Q: The target is a rhodanese domain-containing protein from Cytophagia, possibly just one domain of it: MQKNTFTDISLSEMQQLRSNTDTVVVDVRESWEFEEFNEGGINIPLADIRQKRDLLDPFQTIIVICTNGVRSKVAAMDYCRVPEWADKKILHVKGGIIESV

The starting nanobody, numbered sequentially along its chain like the target, is: QVQLQESGGGLVQAGGSLRLSCAASGRTSSLAAIGWFRQAPGKEREFVTAILLKIDLTNYADSVKGRFTISRDNAKNTAYLQMNSLKPEDTAVYYCAGSEINTGYREEYFDYWGQGTQVTVSS

Modelled complex:
Amino acid sequence: MQKNTFTDISLSEMQQLRSNTDTVVVDVRESWEFEEFNEGGINIPLADIRQKRDLLDPFQTIIVICTNGVRSKVAAMDYCRVPEWADKKILHVKGGIIESV
Amino acid sequence: QVQLQESGGGLVQAGGSLRLSCAASGRTSSLAAIGWFRQAPGKEREFVTAILLKIDLTNYADSVKGRFTISRDNAKNTAYLQMNSLKPEDTAVYYCAGSEINTGYREEYFDYWGQGTQVTVSS
């Protein structure tokens, strides 16, 4: 399975897919951005994603989101390179919270 | 469906402690998170704390950080709220809530609600 491949999804698709315990939404914005508004996931700022990687080990599907899709694309690419995660589904909300269609 | 039942509320003097319990029954395997909310007289219901069950990740409202602790017993489908250093402003009906998604705090993501238990902190 390719290590650098993630799937783009819409915000609407994220809301449908997250309704199970094996799926987590990771918001990679800064904590102050998350505190002002968010879509109900967990917050791991982009700079911390490698440090906090093991937190996500129990999930089979990881959905990554940010404001407009830029920071979350970087995070999704990084997650796809984790060898231990080859069997996980990595999904990216294209356009983020504000620009997703 | 999931049913949630709170217990442990009561009257306590300022500076005291209480421990609330939330027992979950029914299709508890569908729960991804358990949280506590509270509603004081004349105020909107507000977030207190939540725990994501798969990873034990906790969030706390700023007003309770350092004083309240959420925990759970893996074997009993029960979450606990340990409330220390209680203040009169902690007086409220406390609600246990459950969610089928891995969510951290927002009320609209919680689908299941208990009946509430009264906590009264006398000055």

A: All structures and outcomes here are computed rather than measured, with each effect coming from a comparison of predicted interfaces.

Q: What happens with S29G and Y105R? The binder's Ser29 in CDR1 grazes the target's Thr21, and Tyr105 in CDR3 rests against its Phe34 and Asn38.

A: The prediction is essentially unchanged, and the starting design remains the parent. Gly29 still grazes Thr21, while Arg105 finds no lasting partner. A new backbone hydrogen bond between the binder's Asn102 and the target's Gly41 may offset the lost aromatic packing.

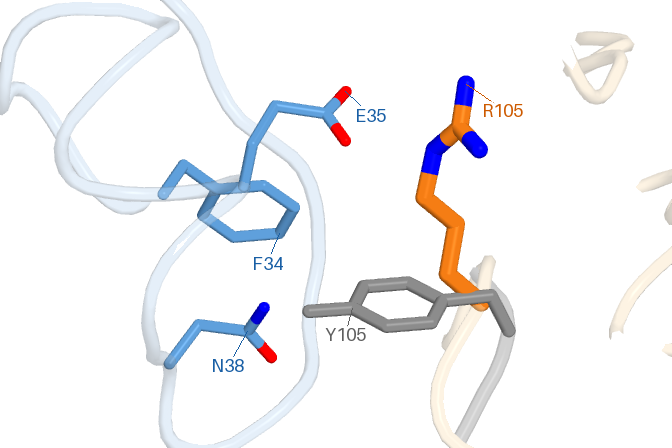
Y105R is shown near Phe34, Glu35 and Asn38, with the old side chain gray, the new one orange and target residues blue. Each close-up shows one of several predicted models, with close polar atoms joined by dashes; the text follows the consensus of the predictions, so the two can differ.

Q: And N102G with R106S, both in CDR3? Asn102 hydrogen-bonds to the target backbone at Thr21 and Thr23 and lies against Phe59, while Arg106 bonds to the backbone of Asn38.

A: That is a large predicted loss, with no reliable placement of the binder. Glycine has no side chain to make those bonds and serine lacks arginine's reach, so either could be responsible.

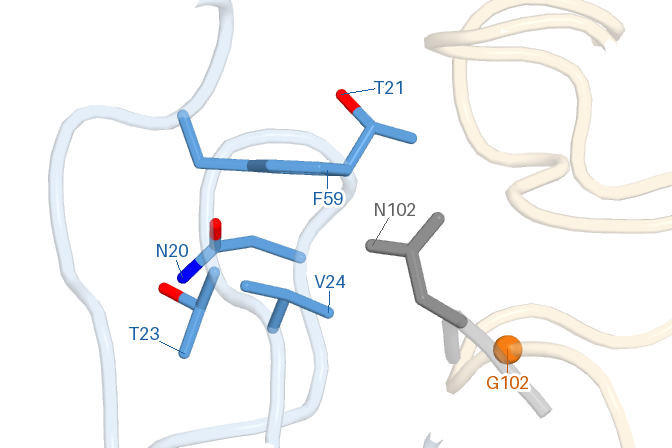
N102G is overlaid on the parent's pose near the target's Thr21, Thr23 and Phe59.

Q: How about K54G and G104N? Lys54 in CDR2 forms a salt bridge with the target's Asp22 and packs against Pro58 and Phe59. Gly104 in CDR3 has no regular partner.

A: The pair is computed to be strongly unfavorable. Gly54 loses hold of the target, and Asn104 only brushes its Gly41 and Ile42. New contacts elsewhere, including the binder's Leu52 against Ile42, apparently cannot replace lysine's charge and long aliphatic stem.

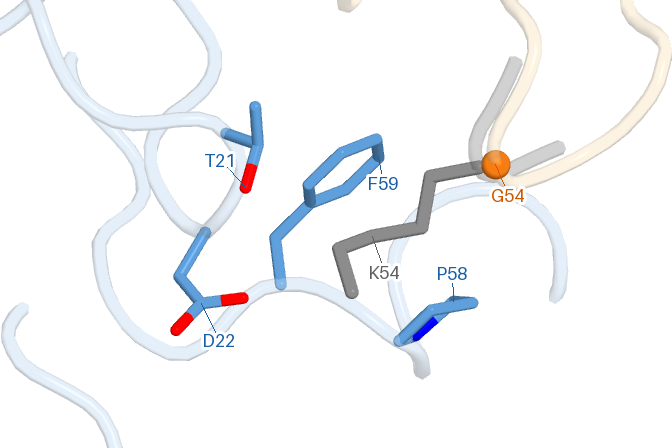
K54G is shown beside the target's Asp22, Pro58 and Phe59.

Q: What of L57H with Y109T? Leu57 in CDR2 sits against the target's Ile42. Tyr109 in CDR3 covers its Glu39 and Gly40 and hydrogen-bonds to the Glu39 backbone.

A: A large loss is predicted, and the model cannot settle on a pose. Histidine is a more polar neighbor for isoleucine, and threonine cannot cover what a ring does. Either may matter.

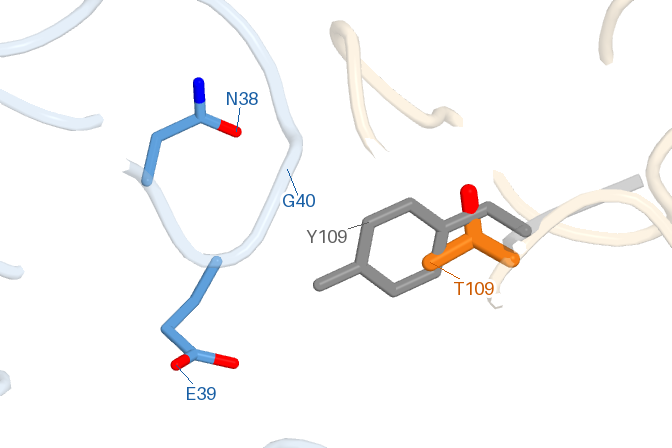
Y109T is shown with the target's Asn38, Glu39 and Gly40.

Q: Suppose Tyr109 changes through Y109F, alongside E100S? Glu100 in CDR3 lies loosely along the target's Arg18 to Thr21.

A: This gives a predicted gain and becomes the parent. Phe109 keeps the packing on Glu39 and Gly40 without the hydrogen bond, suggesting that the ring matters more than the hydroxyl. Ser100 lightly touches Ser19 and Asn20. Removing a poorly paired charge might help, but the contacts do not show which substitution is responsible.

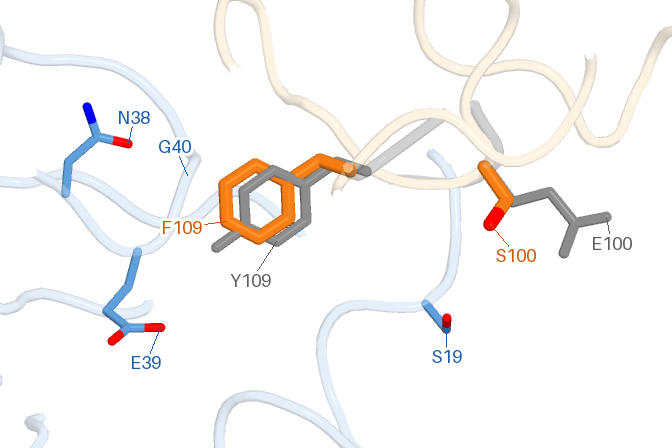
Y109F and E100S are shown near the target's Ser19, Glu39 and Gly40.

Q: What do I101W and N102L do? Ile101 in CDR3 packs against the target's Arg18 and Ser19, and Asn102 still bonds to the backbone of Thr21 and Thr23.

A: They are computed to be highly unfavorable, leaving no trustworthy pose. Leucine is close to asparagine in size but its side chain cannot hydrogen-bond, and tryptophan may be too bulky for its site.

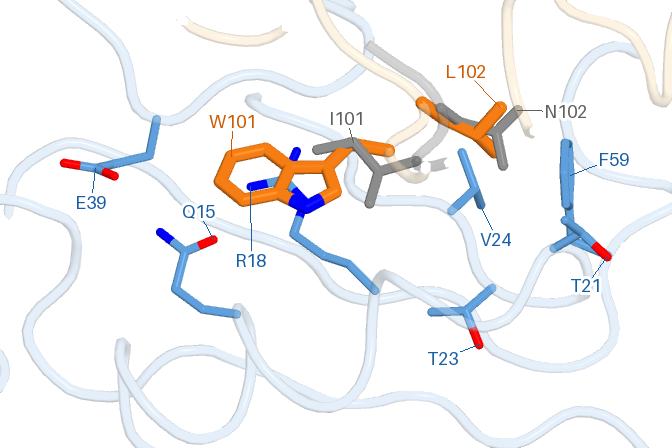
N102L and I101W are shown among the target's Arg18, Thr21, Thr23 and Phe59.

Q: Then N102S, at that same backbone-binding position, with Y105K, where the binder's tyrosine leans on the target's Phe34?

A: The result is a large predicted loss, with the binder's position uncertain. Serine may be too short to span Thr21 and Thr23. Since another positive residue was tolerated at 105 in the starting design, suspicion falls more on N102S, though it is not isolated.

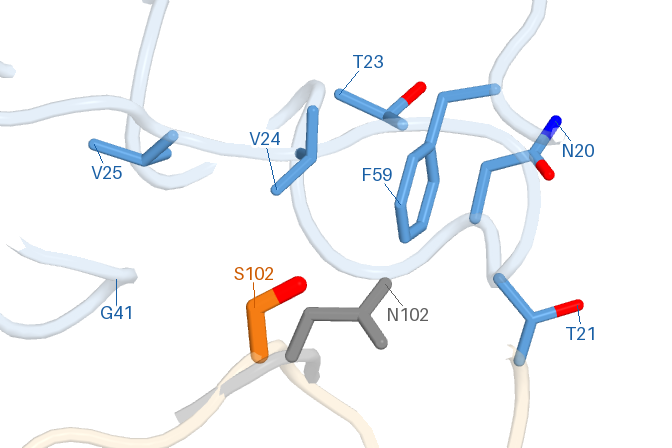
N102S is shown near the target's Thr21, Thr23 and Phe59.

Q: How does I55L fare with Y105R? The binder's Ile55 in CDR2 nestles against the target's Leu55, Pro58 and Phe59, and Tyr105 contacts Phe34.

A: The variant is computed to be very unfavorable, and no dependable complex emerges. Y105R appeared earlier without a net cost, which hints that this hydrophobic patch prefers isoleucine's branching. That was in a different parent, however, so the inference is tentative.

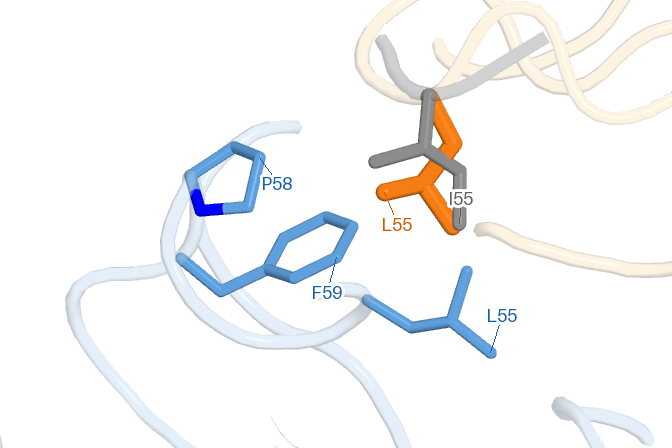
The binder's I55L is shown facing the target's Leu55, Pro58 and Phe59.

Q: What about K54N and R106N? Lys54 pairs with the target's Asp22, and Arg106 packs against its Asn38 and bonds to that residue's backbone.

A: Together they bring a large predicted loss. Asn54 bonds to the Thr21 backbone and touches Phe59, and Asn106 bonds to Asn38. But the salt bridge is gone, as is the binder's Ile101 packing on Ser19. Short neutral amides seem poor replacements for these long, positive side chains.

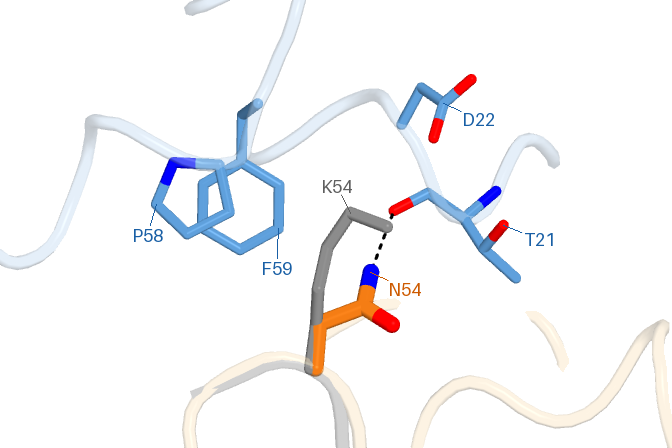
K54N is shown with the target's Thr21, Asp22, Pro58 and Phe59.

Q: And L52I with E108R? Leu52 in CDR2 just reaches the target's Ile42, while Glu108 in CDR3 has no stable contact.

A: This is computed to be favorable, so both substitutions join the parent. Ile52 still only brushes Ile42, but Arg108 forms a salt bridge with Glu39 and bonds to the Asn38 backbone. The binder's Arg106 now bonds to the Glu36 backbone, and Ser100 to that of Asn20. Reversing a negative charge beside this acidic stretch is a plausible explanation, though L52I may contribute.

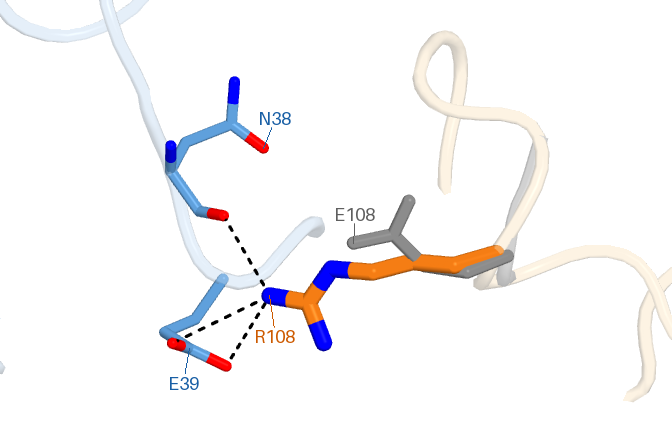
E108R is shown beside the target's Asn38 and Glu39.

Q: What follows from S100N and I101L? Ser100 has its backbone bond to the target's Asn20, and Ile101 rests on Arg18 and Ser19.

A: The predicted effect is neutral, and the parent stays. Leu101 preserves the packing, so a similar aliphatic residue seems acceptable there. Asn100 makes only glancing contacts, while the binder's Thr103 gains a bond to the target's Gly41 backbone.

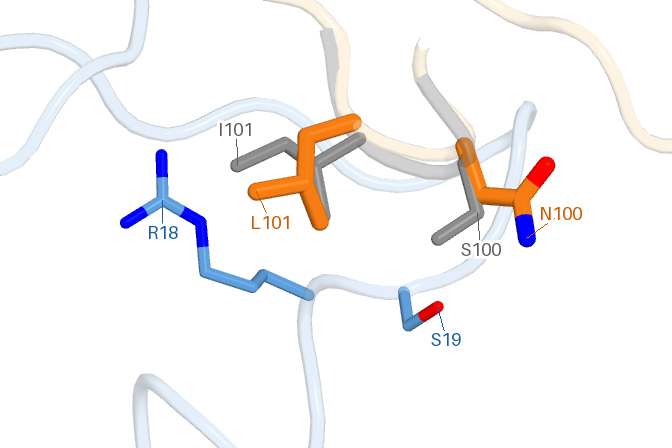
I101L and S100N are shown near the target's Arg18 and Ser19.

Q: What if I101P comes with F109L? Ile101 lies against the target's Arg18 and Ser19, and Phe109 over Glu39 and Gly40.

A: The predicted loss is large, and the binder has no convincing pose. Proline restricts the backbone right beside the binder's Asn102, and leucine lacks a flat face to lay over the target's glycine. Either could unsettle CDR3.

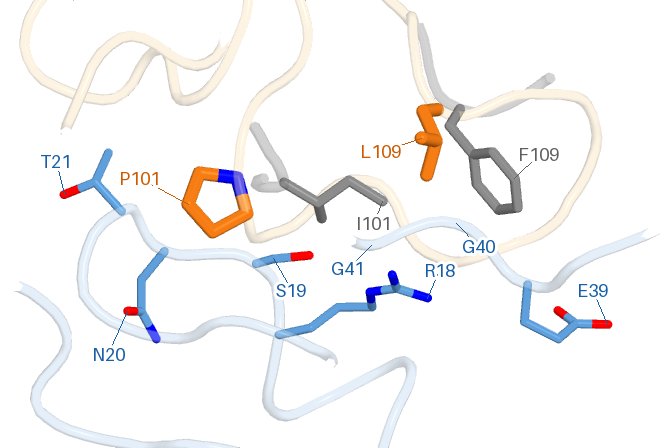
F109L and I101P are overlaid on the parent's pose near the target's Arg18, Ser19, Glu39 and Gly40.

Q: How about S100K and R108T? Ser100 bonds to the target's Asn20 backbone, and Arg108 engages Asn38 and Glu39.

A: There is no appreciable predicted change, so the parent is kept. Lys100 skims Arg18 to Asn20, and Thr108 has no persistent contact. The Glu39 salt bridge thus looks dispensable here. The earlier gain may owe more to removing Glu108, or to L52I, than to adding arginine.

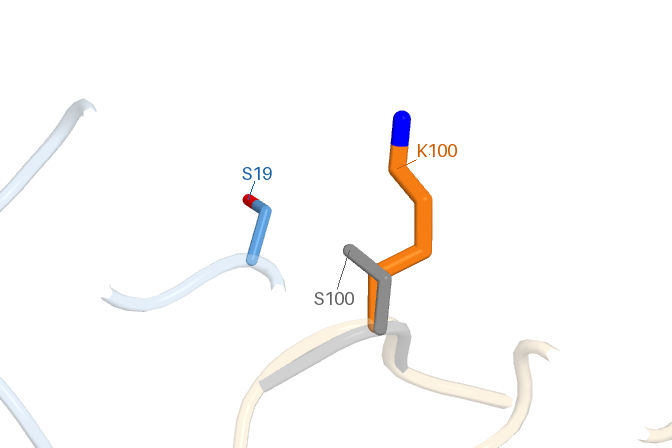
S100K is shown next to the target's Ser19.

Q: And I101S with F109N, at the positions covering the target's Arg18 and Ser19 and its Glu39 and Gly40?

A: This is computed to be unfavorable. Ser101 keeps only the Arg18 packing, and Asn109 makes faint contacts. The binder's Arg106 shifts from Glu36 to Asn38, and Arg108 loses its backbone bond. Small polar residues probably bury too little surface at these sites.

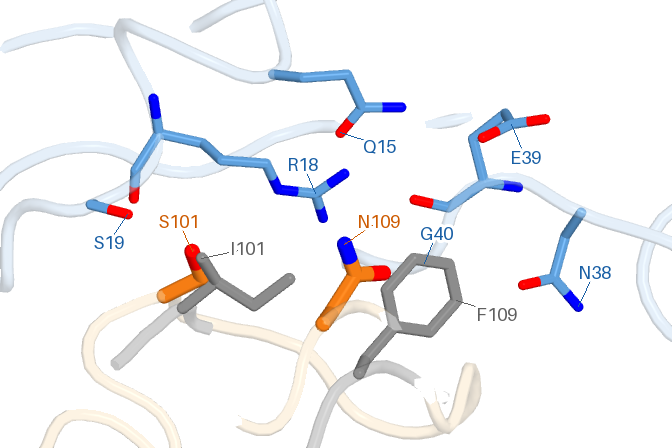
F109N and I101S are shown around the target's Arg18, Ser19, Glu39 and Gly40.

Q: What do K54H and T103Q do? Lys54 holds the target's Asp22 and packs on Thr21, Pro58 and Phe59. Thr103 in CDR3 grazes its Gly40 and Gly41.

A: They produce a large predicted loss, with no reliable binding geometry. Histidine is shorter than lysine and mostly uncharged, so it probably cannot maintain the salt bridge. Glutamine may also crowd the glycines.

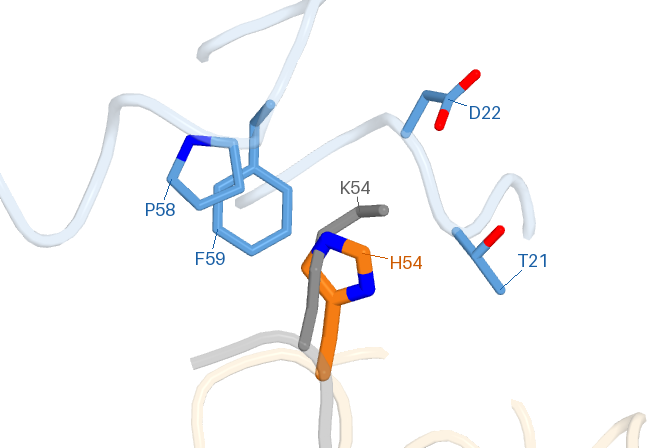
K54H is shown near the target's Thr21, Asp22, Pro58 and Phe59.

Q: What about A32G and G104E? Ala32 in CDR1 packs against the target's Thr21, and Gly104 brushes its Gly41.

A: The combination is computed to be strongly unfavorable. Glu104 forms a salt bridge with Arg18, but Gly32 loses contact, and the binder's Ser100, Arg106 and Arg108 lose their bonds to the target backbone. Although Lys54 and Thr103 pick up contacts, the rearrangement seems to cost more than it returns.

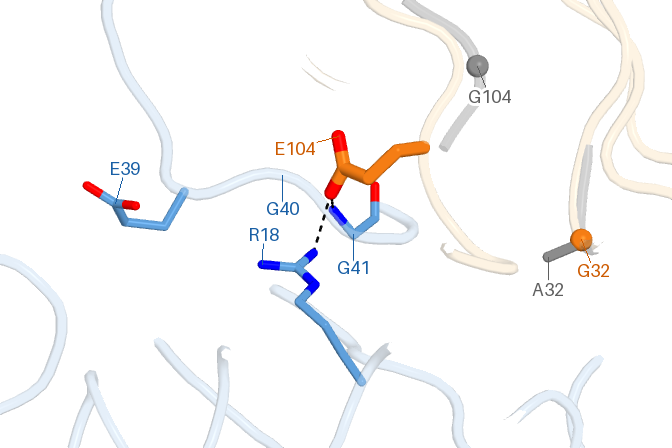
G104E and A32G are shown with the parent overlaid on the variant's pose, near the target's Arg18, Glu39, Gly40 and Gly41.

Q: And S29Q with T103K? Ser29 lightly touches the target's Thr21, as Thr103 does its Gly40 and Gly41.

A: A large loss is predicted, and the pose is unresolved. Such light contacts do not readily explain it, although a long side chain at 103 may lack room, as suspected for glutamine.

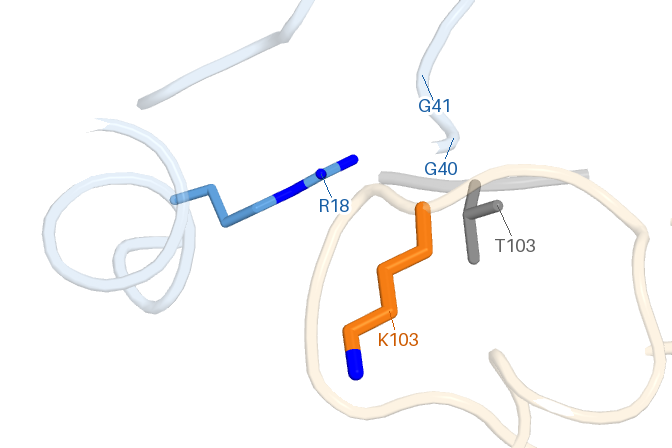
T103K is shown near the target's Arg18, Gly40 and Gly41.

Q: Which design is best overall?

A: The parent carrying L52I, E100S, E108R and Y109F, which has a confidently modelled interface and a large predicted gain over the start: QVQLQESGGGLVQAGGSLRLSCAASGRTSSLAAIGWFRQAPGKEREFVTAIILKIDLTNYADSVKGRFTISRDNAKNTAYLQMNSLKPEDTAVYYCAGSSINTGYRERFFDYWGQGTQVTVSS

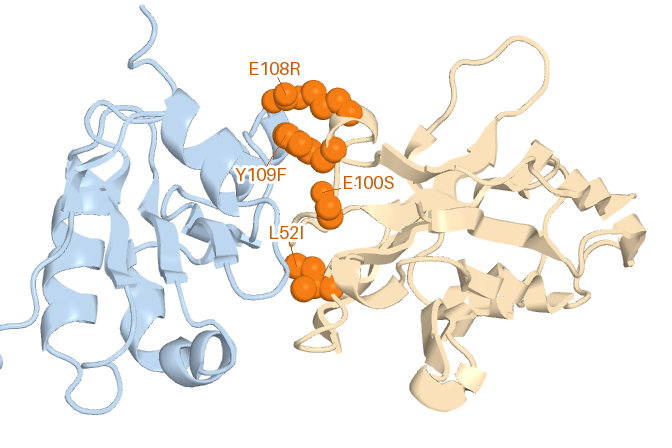
The whole final complex is shown with the target pale blue, the binder pale orange and the changed side chains as orange spheres.

Q: What does this target want from a binder?

A: Substitutions came in pairs, so each preference is an inference. In CDR2, the predictions favor lysine at 54 against the target's Asp22, isoleucine at 55 on its Leu55, Pro58 and Phe59 patch, and leucine at 57 against Ile42. In CDR3, they favor isoleucine or leucine at 101, asparagine at 102 to bond with the Thr21 and Thr23 backbone, and an aromatic ring at 109 over Glu39 and Gly40. Arginine at 106 appears suited to the target's acidic stretch, while 100 and 108 accept several residues, with the gains coming as their glutamates are replaced.

The predictions argue against replacing Lys54 or Asn102, losing the ring at 109, or enlarging Thr103 or Gly104, even for a new salt bridge.